The target was a DUF3010 domain-containing protein from Pseudomonas.

Target sequence: MVVTGIYLKANEARIVTLTGTKDSHSPVAIKFHKLGLSKNPTQDDVEVFTQTLKAYCADNRVDKIVINRRATTGHGAGGAGTFILEGIILAISPAPIDFVHSLTINATNRREQKRKSNRPATADLAMAYDIAYEGLE

Starting nanobody, numbered sequentially along the chain: EVQLVESGGGVVQPGGSLRLSCVASRITSSLELMAWYRQTPGNQRDWLATIPDDSPPIYADSVKGRFTVSRDNAKNTVYLQMNSLRPEDTALYYCRDIGDRYWGQGTLVTVSS

Folding the sequences together gives this model.
Amino acid sequence: MVVTGIYLKANEARIVTLTGTKDSHSPVAIKFHKLGLSKNPTQDDVEVFTQTLKAYCADNRVDKIVINRRATTGHGAGGAGTFILEGIILAISPAPIDFVHSLTINATNRREQKRKSNRPATADLAMAYDIAYEGLE
Amino acid sequence: EVQLVESGGGVVQPGGSLRLSCVASRITSSLELMAWYRQTPGNQRDWLATIPDDSPPIYADSVKGRFTVSRDNAKNTVYLQMNSLRPEDTALYYCRDIGDRYWGQGTLVTVSS
Repeated sequence: MVVTGIYLKANEARIVTLTGTKDSHSPVAIKFHKLGLSKNPTQDDVEVFTQTLKAYCADNRVDKIVINRRATTGHGAGGAGTFILEGIILAISPAPIDFVHSLTINATNRREQKRKSNRPATADLAMAYDIAYEGLE
Repeated sequence: EVQLVESGGGVVQPGGSLRLSCVASRITSSLELMAWYRQTPGNQRDWLATIPDDSPPIYADSVKGRFTVSRDNAKNTVYLQMNSLRPEDTALYYCRDIGDRYWGQGTLVTVSS
């Protein structure tokens, strides 16, 4: 099973793709890790984002996308750019989308950190990895 | 704000090769997320490839394996190497950076037998 985790932050999607299961998985396409928009994106900017993400998913035979859930209001709410990206991804994704909340990720990490030997050292990529891991069987 | 200038177009035989250049008008431009497009008369611009500043390029199926994008950050330049050209590749070719408001003039590629 091939799962892409997308960590939405600011105006960017951080991307990690894992193949396998929670027990036995490895990263693929490890050099491609980020795709974004400008702060005030044009129709052409959105076209580049959508075409690139679709082609990425086709190239890697992605079966599922998992995205971090963010609050829409209040302390800790996601930035406007993350909701623009979420809406675009929901509209154009070639694969089914699941969402995961940080509370779920934190609970998983307390139980299953030993399975995460391939977790990136960079914080943003580590978040995208944790999101992808939640979509593995 | 940043104007990109396409160059390197010309006339080539089928099966031939051409290398296009996309140069930022200012040396301080970062070229964060570049894309190549092409346009035939009467049609919308078609996306061909994306090259992020810190990730490998991604290609449209129509050009995958034939076209290669590369960058030279010291020269603020992105290249499109086009191999195994076909008559249907005849088009006006454009490059674009993220956030650009305007299209450049493009560079014409003609593939004729």

All structures and effects on binding described here came from computation, not experiment.

## Design 1: D54Q/G99D

The predicted effect of D54Q/G99D on binding, judged against the starting sequence, was a large reduction. In the binder's CDR2, D54 had hydrogen-bonded to target H33 and formed a salt bridge with target K34, which neutral glutamine cannot do. In CDR3, the G99 backbone had bonded to target D45, a likely source of repulsion for aspartate. The variant had no reliable pose to test either explanation, and the starting nanobody remained the parent sequence.

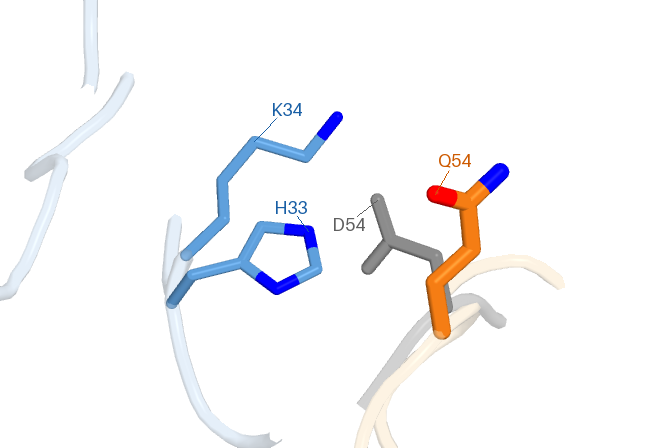
D54Q is overlaid on the earlier pose near target H33 and K34, with the old side chain gray, the new one orange and target residues blue. These views use one predicted model apiece and draw its polar contacts as dashes; the text goes by what most predictions agree on, which may be fewer bonds.

## Design 2: S55K/P56Y

When S55K/P56Y was introduced into the parent sequence, predicted binding declined sharply. Binder S55 had touched target F32 and bonded to the H33 backbone, while binder P56 lay against target K31 and F32. The variant could not be placed confidently. Lysine may have been unwelcome near target K31 and K34, though its effect was not separated from the tyrosine's.

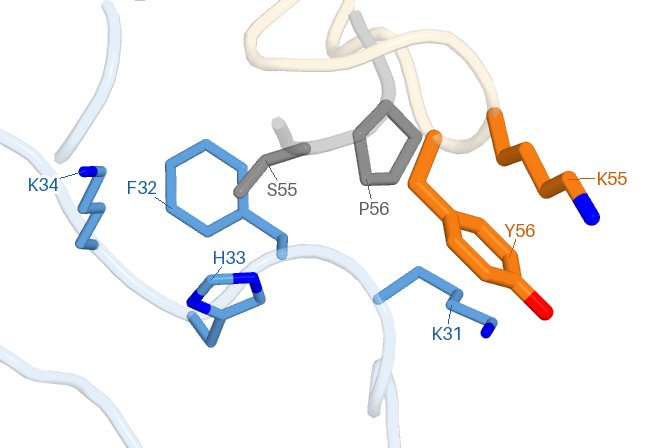
S55K and P56Y are shown with target K31, F32, H33 and K34.

## Design 3: D53K/P56D

Computationally, the binder carrying D53K/P56D bound more favorably than the parent sequence. Binder position 53 made no persistent contact before or after. D56 gave up proline's contact with target F32 but formed a backbone-to-backbone hydrogen bond with target K31. Replacing proline frees a backbone NH, which may have enabled this pairing. Although binder D54 lost a hydrogen bond to target H33, both mutations were carried forward.

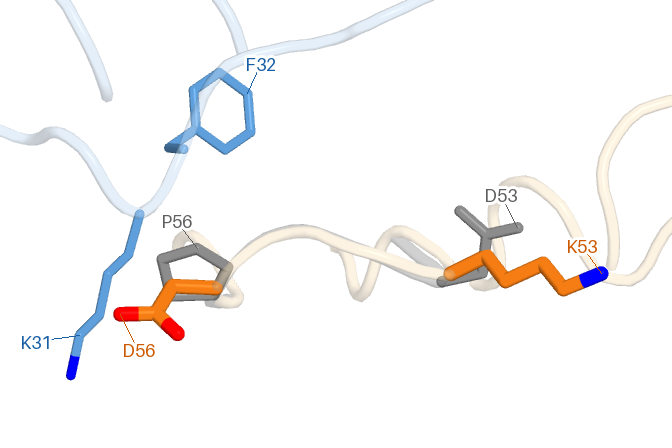
D53K and P56D are shown with target K31 and F32.

## Design 4: S55M/D56S

Consider next S55M/D56S, which greatly weakened predicted binding. In the parent sequence, S55 rested on target F32 and D56 paired with the backbone of target K31. No dependable pose emerged, so the cost of enlarging one residue could not be distinguished from that of removing its neighbor's charge.

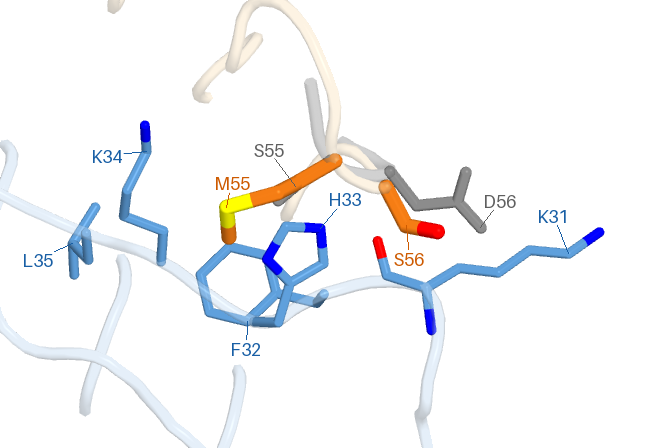
S55M and D56S are overlaid on the earlier pose beside target K31 through L35.

## Design 5: T50L/S55K

T50L/S55K raised a flag for a large predicted loss of affinity. Binder T50 had sat against V48 and T52 on a target helix, hydrogen-bonding to the latter. Leucine is larger and lacks the hydroxyl, while lysine again replaced the small serine beside target F32. Either mutation could explain why no convincing complex was found.

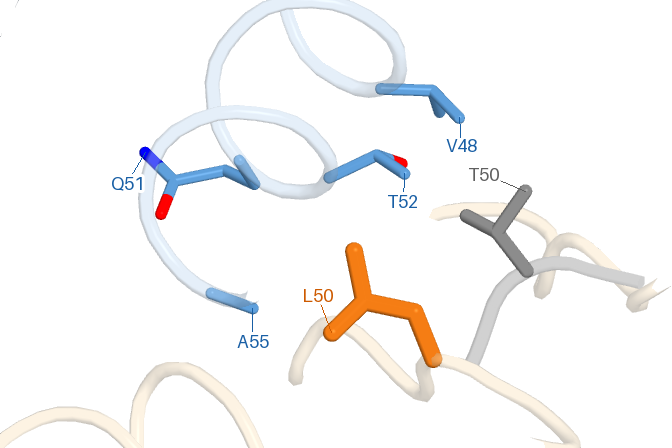
T50L is shown with target V48, Q51, T52 and A55.

## Design 6: S55H/Y59T/I98T

The computed effect of S55H/Y59T/I98T, relative to the parent sequence, was reduced binding. Binder H55 traded contact with target F32 for contact with H33 and K34, including a hydrogen bond to H33. Binder T59 lost tyrosine's faint contact with target A55. Binder I98 had lain against target L37, S38 and D45, whereas threonine met V48 instead. The backbones of binder D54 and G99 also lost their bonds to target H33 and D45, perhaps outweighing the new contacts.

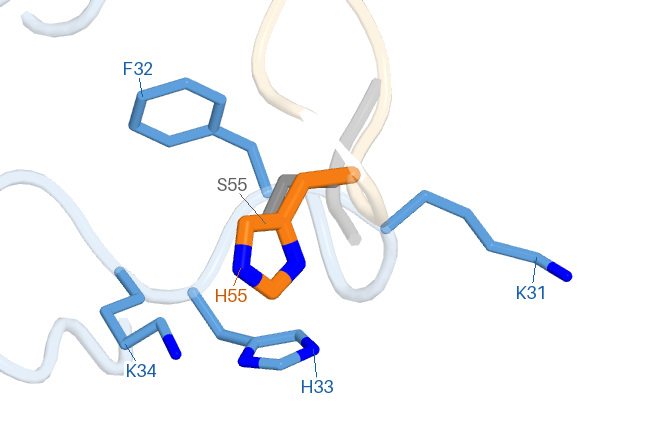
S55H is shown with target K31, F32, H33 and K34.

## Design 7: S55W/I98Y

With S55W/I98Y in the parent sequence, modelled binding fell steeply. Binder Y98 hydrogen-bonded to the backbone of target G36 and L37, but W55 left target F32 for K31 and H33. Binder T50 also lost contact with target V48, and binder D54 its backbone bond to target H33. The large rings may have gained local contacts at the expense of the overall fit.

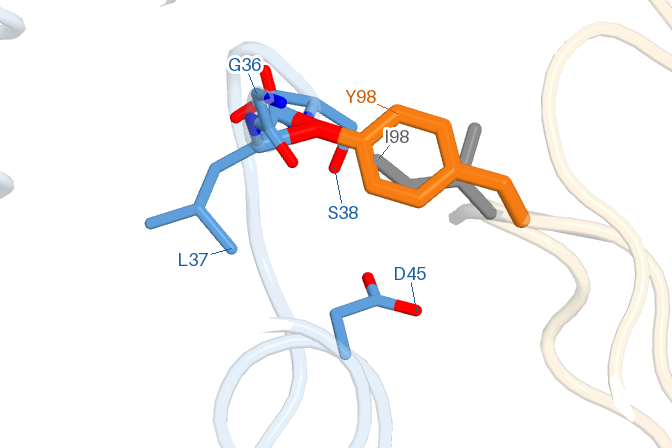
I98Y is shown with target G36, L37, S38 and D45.

## Design 8: L33Q/I98V/G99K

The binder carrying L33Q/I98V/G99K was predicted to bind better than the parent sequence. In CDR1, Q33 exchanged leucine's packing against target L35 for a hydrogen bond to the target G36 backbone. Binder K99 gave up glycine's bond to target D45, but formed a salt bridge with target E12, lay along L37 and bonded to its backbone. The smaller V98 only grazed the target.

Elsewhere, binder E32 gained a salt bridge with target K34, and binder D56 added contact with target I30 and further bonding to the K31 backbone. These gains plausibly outweighed losses such as the packing of binder A35 and T50 against target V48. No mutation was tested alone, and all three were carried forward.

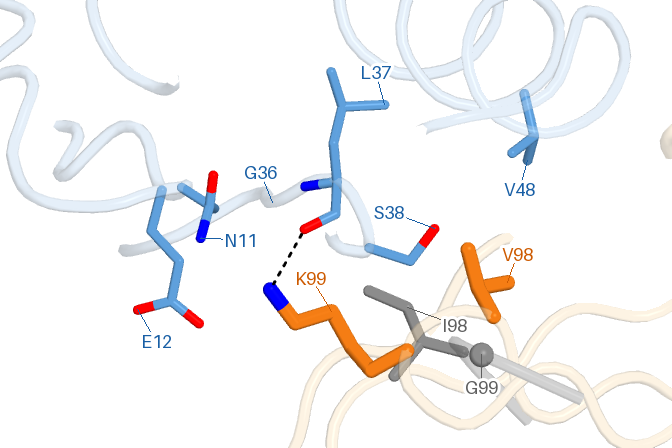
G99K and I98V are shown near target E12, G36, L37 and S38, with the old binder overlaid on the new pose.

## Design 9: P52I/D56S/R101N

Take P52I/D56S/R101N, which hurt predicted binding. Binder R101 had hydrogen-bonded to target S38 and the backbone of K39 and N40, and formed a salt bridge with D45. The shorter asparagine scarcely reached this region. Binder S56 kept its bonds to the target K31 backbone but lost packing against I30 and K31. New contacts from binder I52 to target K34 and L35, and from binder R96 to target T42, apparently did not compensate.

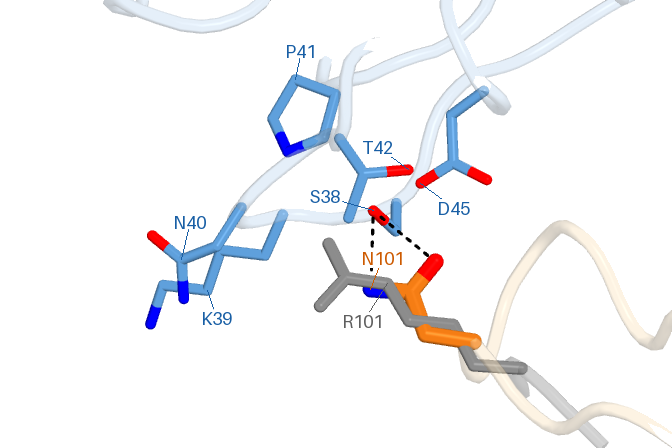
R101N is shown with target S38 through T42 and D45.

## Design 10: Q33D/D56W

For Q33D/D56W, the prediction signalled a severe loss of affinity. Binder Q33 and D56 had both bonded to the target backbone, at G36 and K31 respectively. Aspartate lacks glutamine's donor group, and tryptophan may have crowded the backbone pairing, but without a reliable pose both ideas remained conjecture.

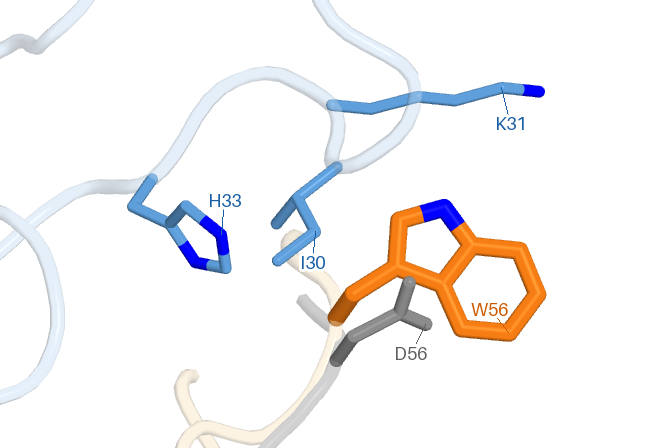
D56W is shown with target I30, K31 and H33.

## Design 11: K53T/D56S

Judged against the parent sequence, K53T/D56S reduced predicted binding. Binder T53 made fuller contact with target K34 than lysine had, while S56 retained its bonds to target K31 but lost I30. Farther away, binder E32 lost its salt bridge with target K34, and binder K99 its bond to the target L37 backbone. There were gains too, including a backbone bond from binder D54 to target H33, so the contacts gave no clear single cause.

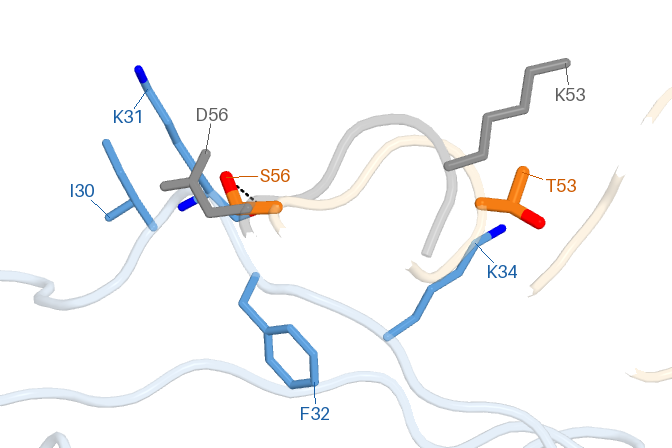
K53T and D56S are shown with target I30, K31, F32 and K34.

## Design 12: S55K/I58Y

When S55K/I58Y entered the parent sequence, predicted binding dropped greatly. Binder I58 had nestled among target F32, T52, A55 and Y56, a largely nonpolar patch where tyrosine may have been too bulky. However, the variant's pose was uncertain, and S55K had accompanied large losses before, so the tyrosine could not be singled out.

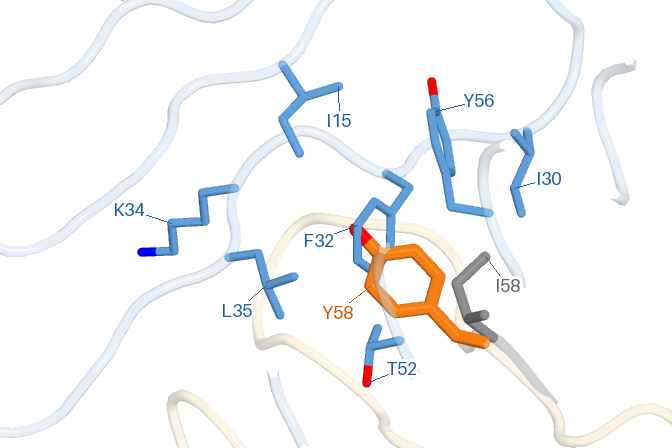
I58Y is overlaid on the earlier pose among target residues including F32, L35, T52 and Y56.

## Design 13: D56K/I58L/Y59K

In the calculations, the binder carrying D56K/I58L/Y59K bound far less favorably than the parent sequence. The mutations reversed a charge beside target K31, reshaped the side chain facing target F32 and Y56, and added a lysine where tyrosine had brushed target A55. Repulsion and poorer packing were both plausible, but no trustworthy pose was available to distinguish them.

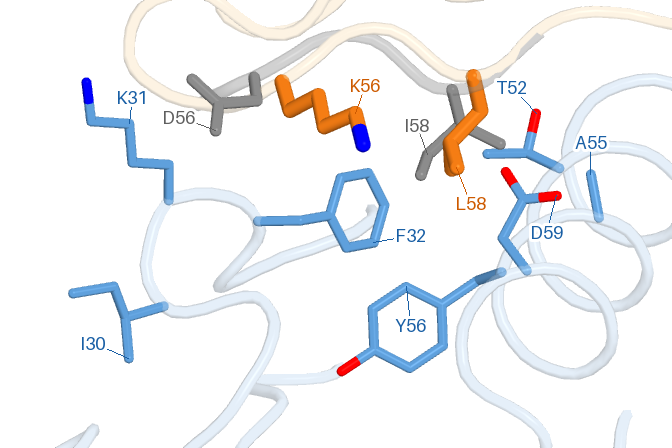
D56K and I58L are shown with target residues including K31, F32, T52, A55 and Y56.

## Design 14: D54G/R101Q

Now consider D54G/R101Q, which helped predicted binding. Binder Q101 replaced arginine's salt bridge to target D45 with a hydrogen bond and kept the bonds to target S38 and the N40 backbone, though not to K39. Glutamine, one methylene longer than asparagine, apparently had the reach that N101 had lacked.

Binder position 54 made only glancing contact before and after, but nearby P52 gained packing against target K34, and S55 bonded to the target H33 backbone. Glycine's flexibility may have let CDR2 settle more closely. Both mutations were carried forward, with their separate contributions unknown.

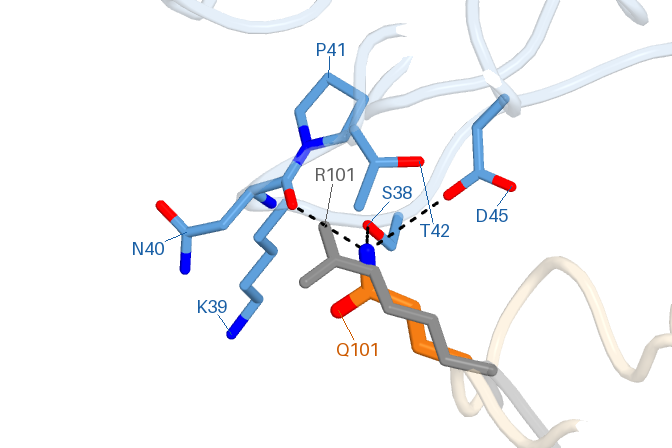
R101Q is shown with target S38 through T42 and D45.

## Design 15: Q33E/D56P

Q33E/D56P was flagged for a large loss of computed affinity. Glutamate matches glutamine in size but cannot donate a hydrogen bond to the target G36 backbone. Proline removed both the charge and the backbone NH facing target K31. These explanations were tentative, since the variant found no well-defined pose.

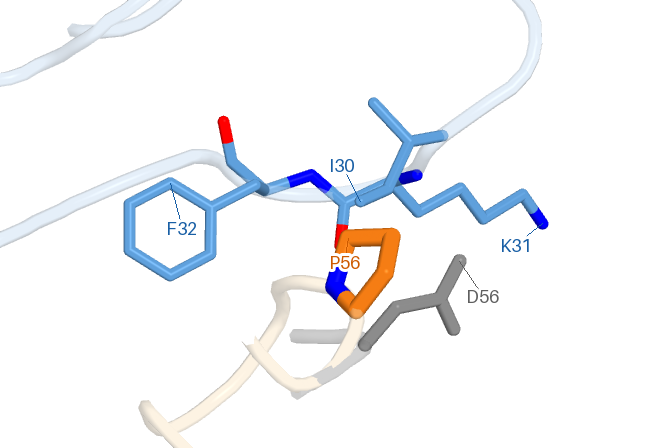
D56P is overlaid on the earlier pose beside target I30, K31 and F32.

## Design 16: Q33E/D56S

The predicted effect of Q33E/D56S was a large reduction in binding from the parent sequence. The residues bonding to target G36 and K31 were again replaced, and the binder could not be placed reliably. Serine had preserved the K31 bonds in designs 9 and 11, which cast suspicion on Q33E, although those designs differed elsewhere.

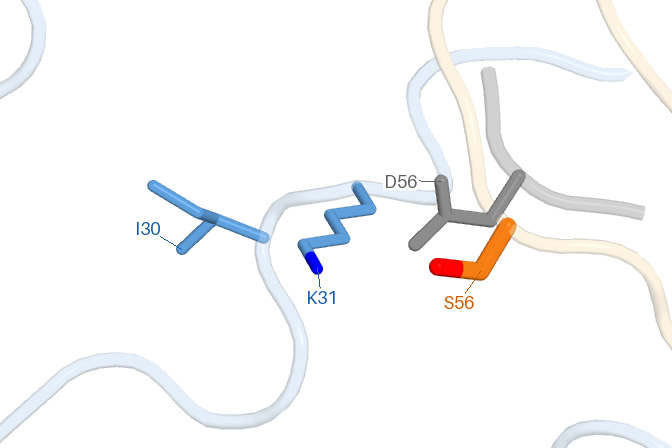
D56S is shown with target I30 and K31.

## Design 17: Q33T/G54Q/D56N

On introducing Q33T/G54Q/D56N into the parent sequence, predicted binding declined sharply. Binder T33, probably too short to reach target G36, made no lasting contact. N56 kept the backbone pairing with target K31 but lost the additional bond there and the contact with I30. Q54 only skimmed target H33 and K34, while binder E32 and P52 lost their interactions with that lysine. The parent sequence was retained.

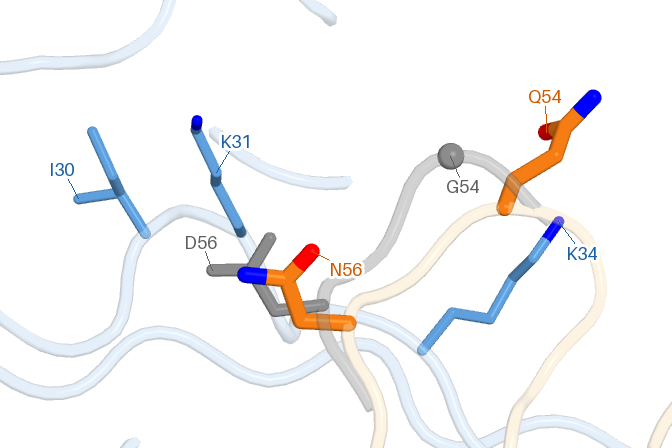
G54Q and D56N are shown with target I30, K31 and K34.

## What the predictions favored

The best sequence was design 14, which carried L33Q/D53K/D54G/P56D/I98V/G99K/R101Q and was predicted, in a confident pose, to bind far better than the starting nanobody.

Final sequence: EVQLVESGGGVVQPGGSLRLSCVASRITSSLEQMAWYRQTPGNQRDWLATIPKGSDPIYADSVKGRFTVSRDNAKNTVYLQMNSLRPEDTALYYCRDVKDQYWGQGTLVTVSS

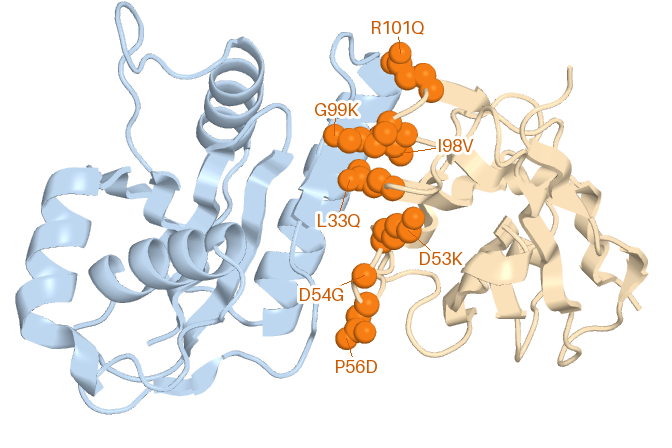
The final complex is shown with the target pale blue, the binder pale orange and the mutated side chains as orange spheres.

The predictions favored a binder that hydrogen-bonded to the target's exposed backbone: D56 to target K31, a small S55 to target H33, and a long, neutral donor, Q33, to target G36. In CDR3, they favored long polar side chains, with K99 reaching target E12 and L37, and Q101 reaching target S38, N40 and D45.

These contacts flanked packing inherited from the start. Binder Y37, W47, T50 and I58 covered the target helix from V48 to Y56, while binder P52, S55 and I58 surrounded target F32. Binder E32, R45, K64 and R96 supplied salt bridges to target K34, D44, D59 and D45, respectively.

The predictions disfavored designs with a larger residue at binder position 55, an acidic or short one at 33, or a replacement for D56, T50 or I58. Because every design combined mutations, these preferences were inferences from recurring patterns, and were least certain for positions 50 and 58.